Designing a nanobody against a Holdemanella winged helix-turn-helix domain-containing protein

Target sequence: MLKENIVDDSYLQFQDILLNKKEETLSCKNIKYQLSKYECSILSLLIRSELNTVPIWLVIEKVWQNMVDVDVKTVSLYISYVNRKLKALDSKAYIKFDEENIELCVNI

Starting nanobody sequence: QVQLVESGGGVVQPGRSLRLSCAASGSISNIERMGWYRQAPGKQRELVASIYIKNGYTNYADSVKGRFTISRDNSKNTMYLQMNSLKPEDTAVYYCYARVLERRPDGSLIYRAYWGQGTQVTVSS

In silico complex, binder last:
Amino acid sequence: MLKENIVDDSYLQFQDILLNKKEETLSCKNIKYQLSKYECSILSLLIRSELNTVPIWLVIEKVWQNMVDVDVKTVSLYISYVNRKLKALDSKAYIKFDEENIELCVNI
Amino acid sequence: QVQLVESGGGVVQPGRSLRLSCAASGSISNIERMGWYRQAPGKQRELVASIYIKNGYTNYADSVKGRFTISRDNSKNTMYLQMNSLKPEDTAVYYCYARVLERRPDGSLIYRAYWGQGTQVTVSS
């Protein structure tokens, strides 16, 4: 459907999932879920990042954009929301979280 | 628990340079990022430049790329913003900030933001 060389980068693809940044939707196998703004931002950042890996401080800076204190538990909560939607889509993709990084991974 | 003190602001003519400094003190060992934001009258505060402490990666707003340089002196816990080719649009209060990873007593982690008091930069003929 969408080529990576299209000037409008509203769509991002990783493995079996398609992220629509404009509509904030995540789809796999003709099933579609609405994402929250934060969920969409986290996935967008992961898909575009080298090795699909992002340090936690960068997630906070890009997604929360700012100036306020951010509990790491809040980051992990949004990761769990995305993972629940990925599981519900029966996707191979999942996000791995540790104290330092998040990584968009594939189950074999 | 981190104190940030800015200096180096002032009034200059367009095309001139200024160098801002930000000295960090207190519990500085867990600083992850430092940087500069600015706020012009009637505008929202915007990122100018930042530097990641572990590897020195820098990030700049498009409006300042090629003109501003962020740097750090590890021995003095001081961060600098060299501002060259200043334009009237650069007029703002400039704030130093630090992002710190802290462990709370219950073991949970929080990324706290610390701010300096701000220093005025005015670019006017």

The site spans the target's helical Trp57, Ile60 and Glu61, the stretch from Met67 to Val72, and nearby Glu99. Nanobody numbering is sequential, and every substitution is in the nanobody. All structures and outcomes here are computed, not measured. Each mutant is made from, and compared with, the running best, initially the starting sequence.

1. CDR2's Tyr52 rests against target Trp57, and CDR3's Ile110 against target Asp69 and Asp71. Should tyrosine 52 to lysine with isoleucine 110 to valine be avoided? Prediction: yes, binding drops. The mutant cannot be placed reliably on the target, so neither substitution can be singled out.

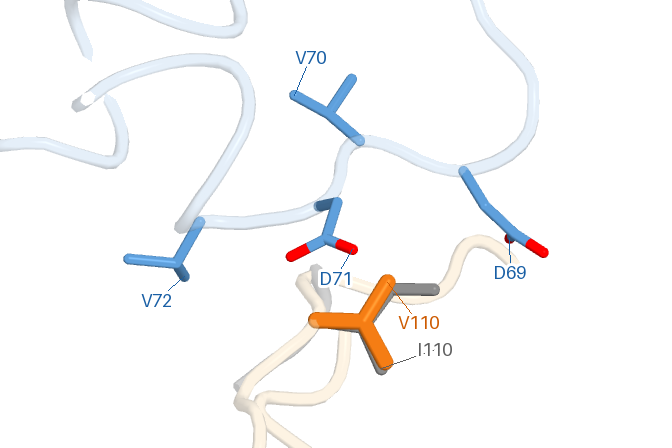
Isoleucine 110 to valine beside target Asp69 to Val72, with the old side chain gray, the new orange and the target blue. Throughout, dashed lines are the polar contacts of just the one model drawn; the text follows the consensus of the predictions, so the two can differ.

2. In CDR3, Arg99 hydrogen-bonds to the backbone of target Val68, while Leu109 touches target Val72 and Glu99. What happens to affinity with arginine 99 to asparagine and leucine 109 to tryptophan? Prediction: it falls. No dependable binding arrangement emerges, leaving the cause unclear.

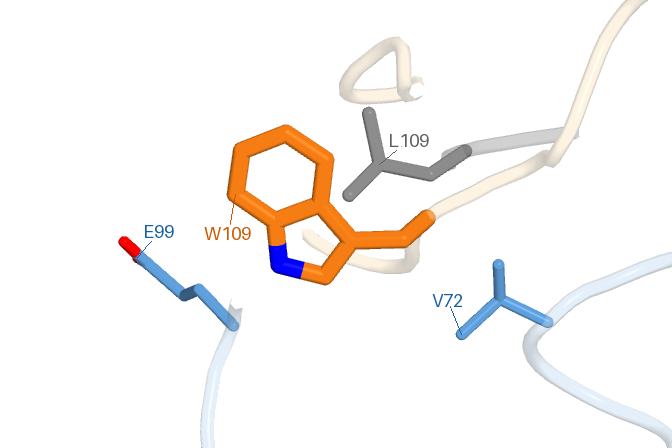
Leucine 109 to tryptophan beside target Val72 and Glu99.

3. Does arginine 99 to glycine, removing that bond to target Val68, reduce affinity? Prediction: no, it raises it greatly. Glycine only grazes target Glu61, but the nanobody's Tyr97 and Tyr111 gain hydrogen bonds to that residue, and its Glu32 gains one to target Trp57. Despite some losses elsewhere, removing the long side chain probably lets the surfaces settle together better. This becomes the running best.

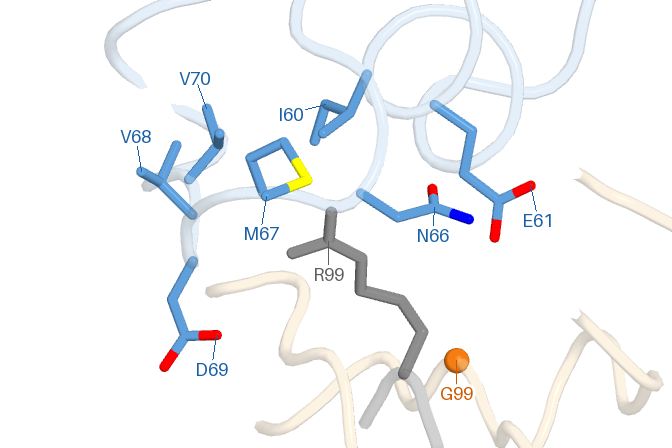
Arginine 99 to glycine near target Ile60, Glu61 and Asn66 to Val70.

4. CDR1's Glu32 touches and hydrogen-bonds to target Trp57, and CDR3's Ala113 bonds through its backbone to target Asp69. Does glutamate 32 to methionine with alanine 113 to tyrosine favour binding or disfavour it? Prediction: it favours it. Methionine still lies against target Trp57, while tyrosine adds contact with target Glu61, Met67 and Val68, plausibly filling empty space. Both substitutions enter the running best.

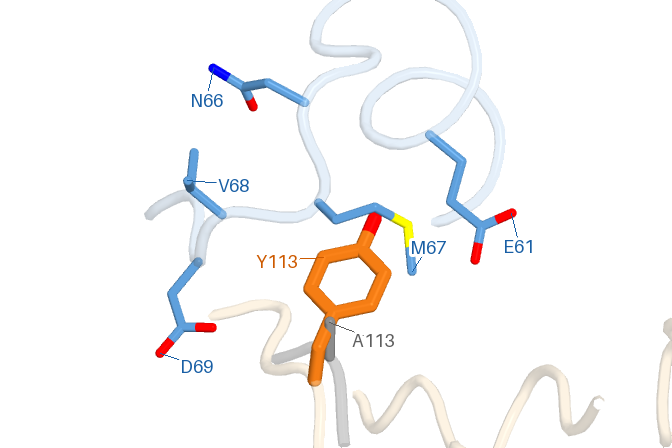
Alanine 113 to tyrosine near target Glu61 and Asn66 to Asp69.

5. Tyr113 now touches target Glu61, Met67 and Val68. Is tyrosine 113 to alanine enhancing, neutral or detrimental? Prediction: detrimental. Only the backbone bond remains, and the nanobody's Tyr37 and Tyr97 also lose target Met67. The reversal shows that the tyrosine contributes in its own right.

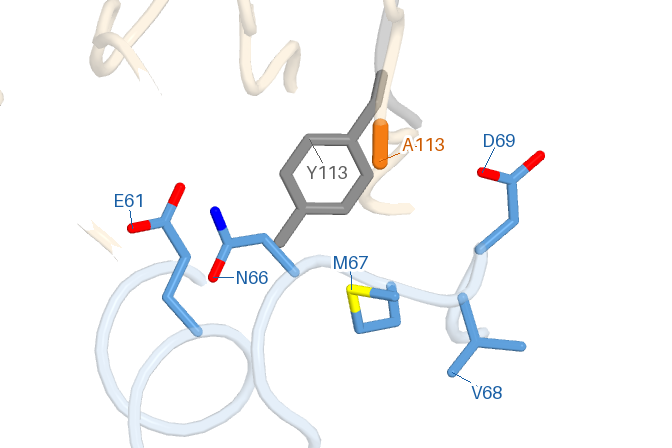
Tyrosine 113 to alanine near target Glu61 and Asn66 to Asp69.

6. Leu109 touches target Val72 and Glu99, and Ile110 target Asp69 and Asp71. Should leucine 109 to tryptophan with isoleucine 110 to leucine be avoided? Prediction: yes, binding weakens. Tryptophan loses target Glu99, as does the nanobody's Arg103, which had a salt bridge there. Leucine trades target Asp71 for Val70. Either new shape may fit this edge less well.

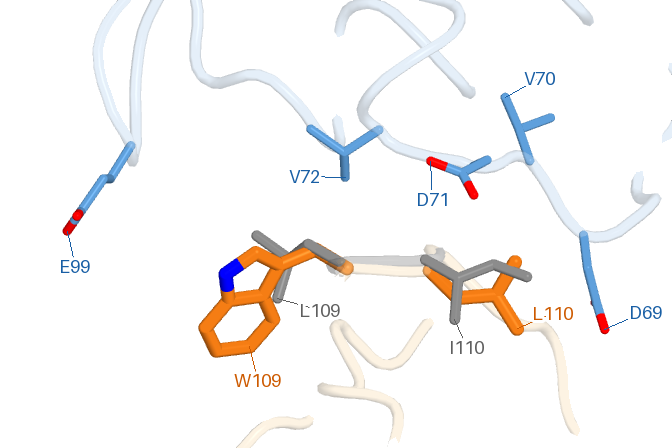
Leucine 109 to tryptophan and isoleucine 110 to leucine beside target Asp69 to Val72 and Glu99.

7. CDR3's Arg104 forms a salt bridge with target Asp71. What does arginine 104 to tyrosine do to affinity? Prediction: it holds about steady. Tyrosine finds no lasting contact, so the bridge seems dispensable, perhaps because water competes for both charges. The running best stays.

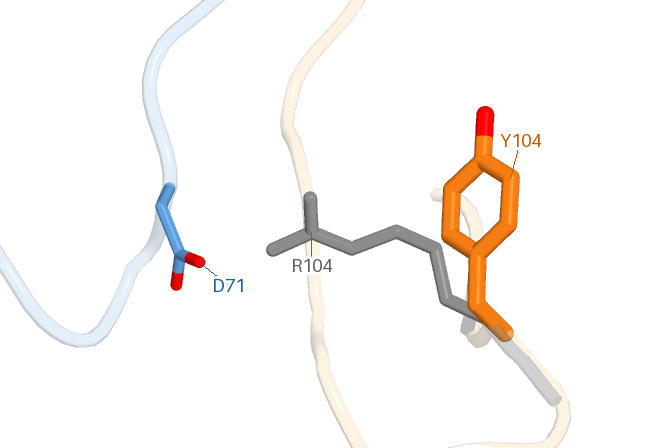
Arginine 104 to tyrosine near target Asp71.

8. CDR3's Arg112 lies against target Asp69 and forms a salt bridge with it. Does arginine 112 to tyrosine reduce affinity? Prediction: no, it leaves it much as it is. Tyrosine keeps the contact without the charge, and Arg104's bridge also disappears, suggesting that neither pairing is essential. The substitution is not kept.

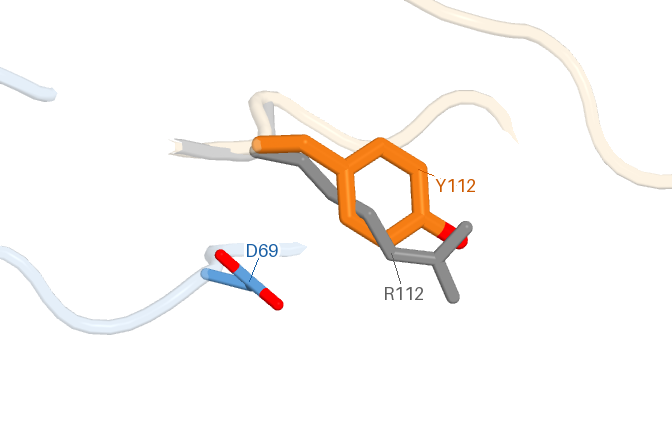
Arginine 112 to tyrosine beside target Asp69.

9. In CDR1, Met32 touches target Trp57, and Arg33 forms a salt bridge with target Glu61. Does methionine 32 to leucine with arginine 33 to isoleucine favour binding or disfavour it? Prediction: neither, it seems. Both keep their neighbours, and a new hydrogen bond from Tyr113 to target Glu61 may offset the lost bridge. Neither substitution is kept.

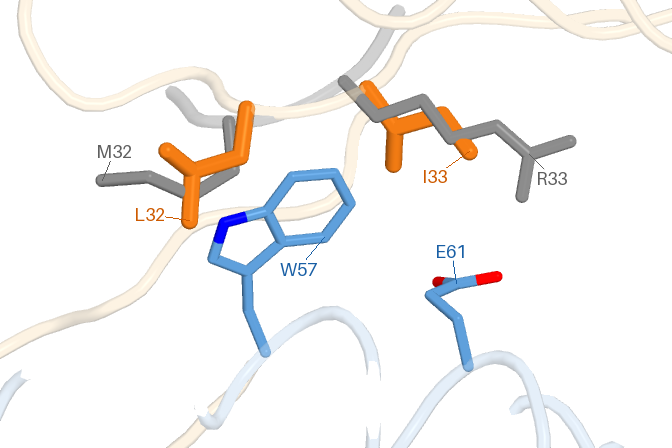
Methionine 32 to leucine and arginine 33 to isoleucine beside target Trp57 and Glu61.

10. CDR3's Leu101 just brushes target Val72, while Tyr113 covers target Glu61, Met67 and Val68. How would you classify leucine 101 to valine with tyrosine 113 to methionine? Prediction: strongly detrimental. Valine grazes target Trp57, and methionine leaves the tyrosine's three partners for target Asn66. Tyr37 and Tyr97 again lose target Met67. The disrupted packing probably matters, though valine may share the blame.

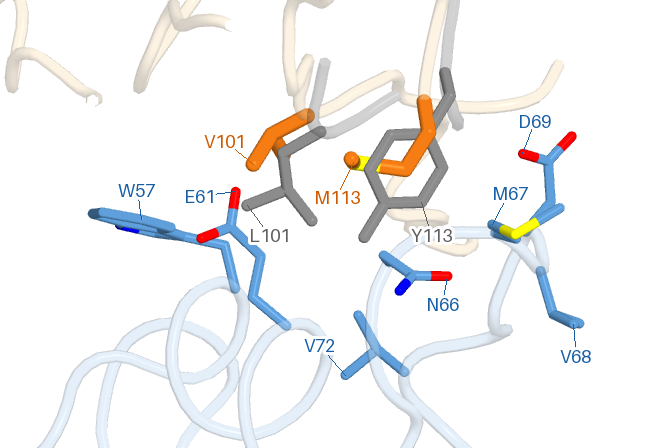
Leucine 101 to valine and tyrosine 113 to methionine near target Trp57, Glu61, Asn66 to Asp69 and Val72.

11. Arg112 pairs with target Asp69, and Tyr113 meets target Glu61, Met67 and Val68. Should arginine 112 to tyrosine with tyrosine 113 to phenylalanine be avoided? Prediction: yes, binding declines. Phenylalanine keeps the same partners, while the bridges from Arg112 and Arg104 go, as in mutant 8. Since that mutant was neutral, suspicion falls on the missing hydroxyl near target Glu61, though the contacts do not settle it.

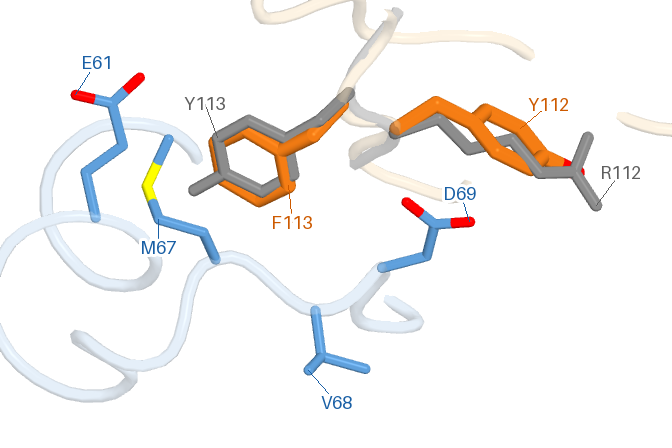
Arginine 112 to tyrosine and tyrosine 113 to phenylalanine beside target Glu61 and Met67 to Asp69.

12. Tyr52 rests on target Trp57 and Leu58, and Tyr113 on target Glu61, Met67 and Val68. What happens to affinity with tyrosine 52 to arginine and tyrosine 113 to alanine? Prediction: it falls sharply. Alanine again keeps only the backbone bond. Arginine retains target Trp57 and gains a salt bridge with target Glu100, but loses Leu58. The drop exceeds that for alanine alone, suggesting that an aromatic ring suits this hydrophobic patch better.

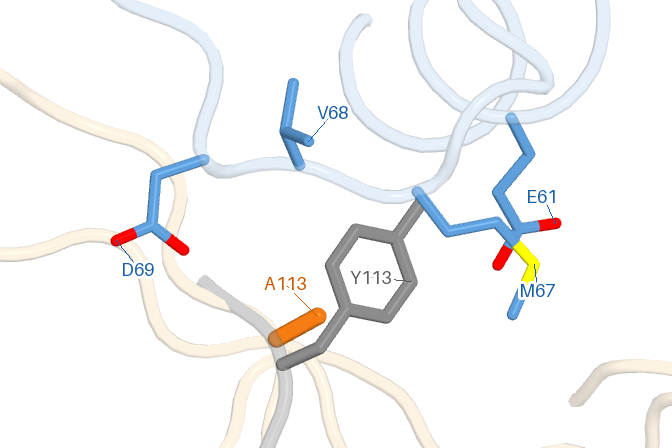
Tyrosine 113 to alanine near target Glu61 and Met67 to Asp69.

13. CDR1's Ile28 has no consistent target contact, unlike Tyr113 with its hold on target Glu61, Met67 and Val68. Does isoleucine 28 to threonine with tyrosine 113 to threonine reduce affinity? Prediction: yes, it does. Position 28 stays out of contact, and Thr113 keeps only the backbone bond, probably being too short to replace the ring.

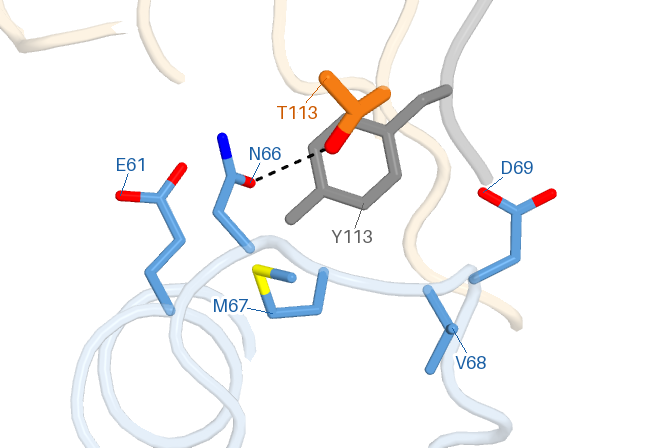
Tyrosine 113 to threonine near target Glu61 and Asn66 to Asp69.

14. Does tyrosine 113 to valine, replacing the ring against target Glu61, Met67 and Val68, favour binding or disfavour it? Prediction: it disfavours it. Valine touches target Asn66 instead, and Tyr97 loses target Met67. A short hydrophobic side chain seems insufficient here.

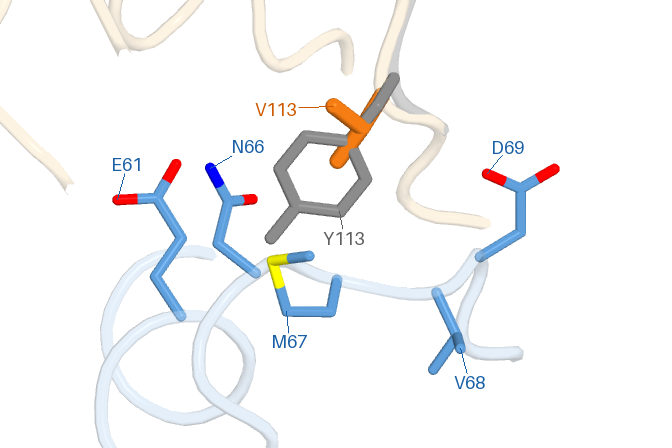
Tyrosine 113 to valine near target Glu61 and Asn66 to Asp69.

15. Leu109 touches target Val72 and Glu99 and shares a backbone hydrogen bond with the former. Is leucine 109 to aspartate enhancing, neutral or detrimental? Prediction: roughly neutral. Aspartate loses target Glu99 but keeps both interactions with Val72, so the backbone may matter more than a hydrophobic side chain. The running best stays.

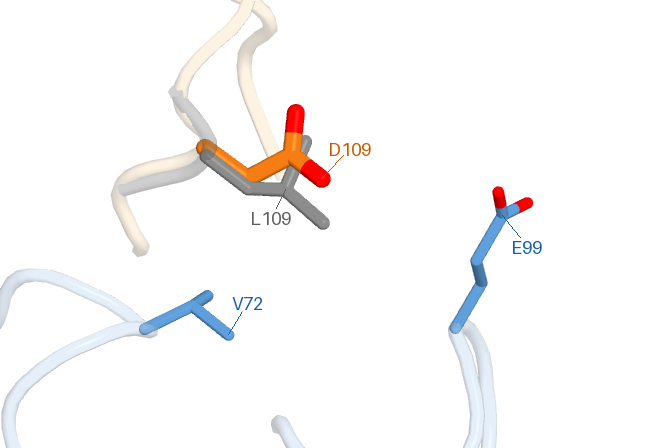
Leucine 109 to aspartate beside target Val72 and Glu99.

16. Met32 lies on target Trp57, and Tyr113 on target Glu61, Met67 and Val68. Should methionine 32 to lysine with tyrosine 113 to arginine be avoided? Prediction: no, it boosts binding. Lysine still touches target Trp57. Arginine keeps target Met67 and the bond to Asp69, forms a salt bridge with Glu61, and hydrogen-bonds to the backbones of Ile60, Trp64 and Val68. Tyr97 also regains its bond to target Glu61. This network probably explains the gain, although neither substitution is tested alone. Both are kept.

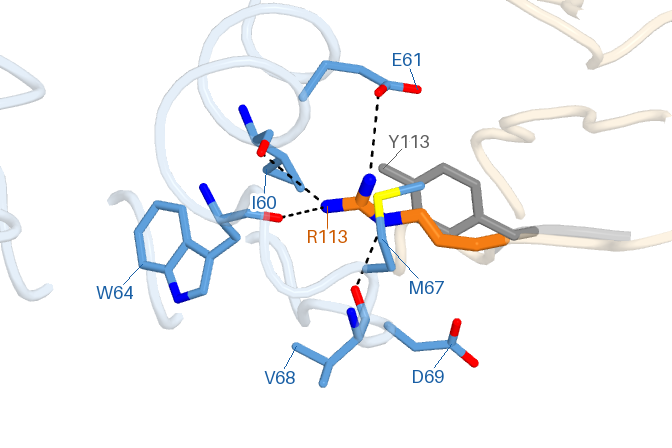
Tyrosine 113 to arginine among target Ile60, Glu61, Trp64 and Met67 to Asp69.

Mutant 16 is the overall best, predicted to bind far better than the start. It carries glutamate 32 to lysine, arginine 99 to glycine and alanine 113 to arginine.

Final nanobody sequence: QVQLVESGGGVVQPGRSLRLSCAASGSISNIKRMGWYRQAPGKQRELVASIYIKNGYTNYADSVKGRFTISRDNSKNTMYLQMNSLKPEDTAVYYCYAGVLERRPDGSLIYRRYWGQGTQVTVSS

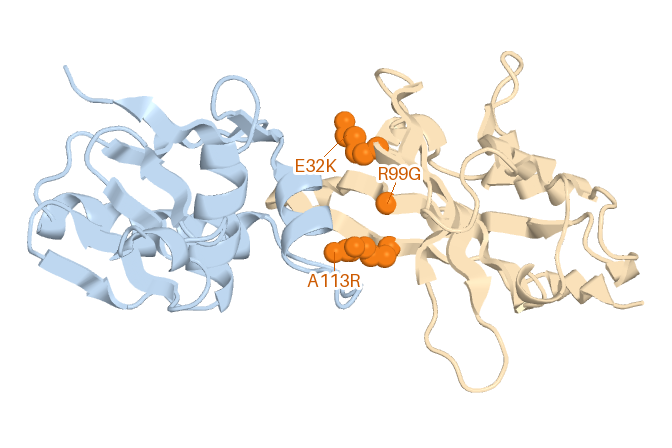
The whole final complex, with the target pale blue, the nanobody pale orange and side chains that differ from the start as orange spheres.

For this target, the predictions favour glycine at nanobody position 99 and a long, polar-tipped side chain at 113, arginine or tyrosine, that reaches target Glu61 while touching Met67. They favour keeping Tyr52 against target Trp57, which also accepts varied side chains from position 32. The best model keeps Tyr97 and Tyr111 bonded to target Glu61, framework Tyr37 and Trp115 against Met67, and backbone bonds from positions 109, 111 and 113 to Val72, Val70 and Asp69. The charges at 33, 104 and 112 appear replaceable. The predictions argue against short side chains at 113 and, less certainly because they come only in pairs, against methionine or phenylalanine there, a positive charge at 52, and tryptophan at 109.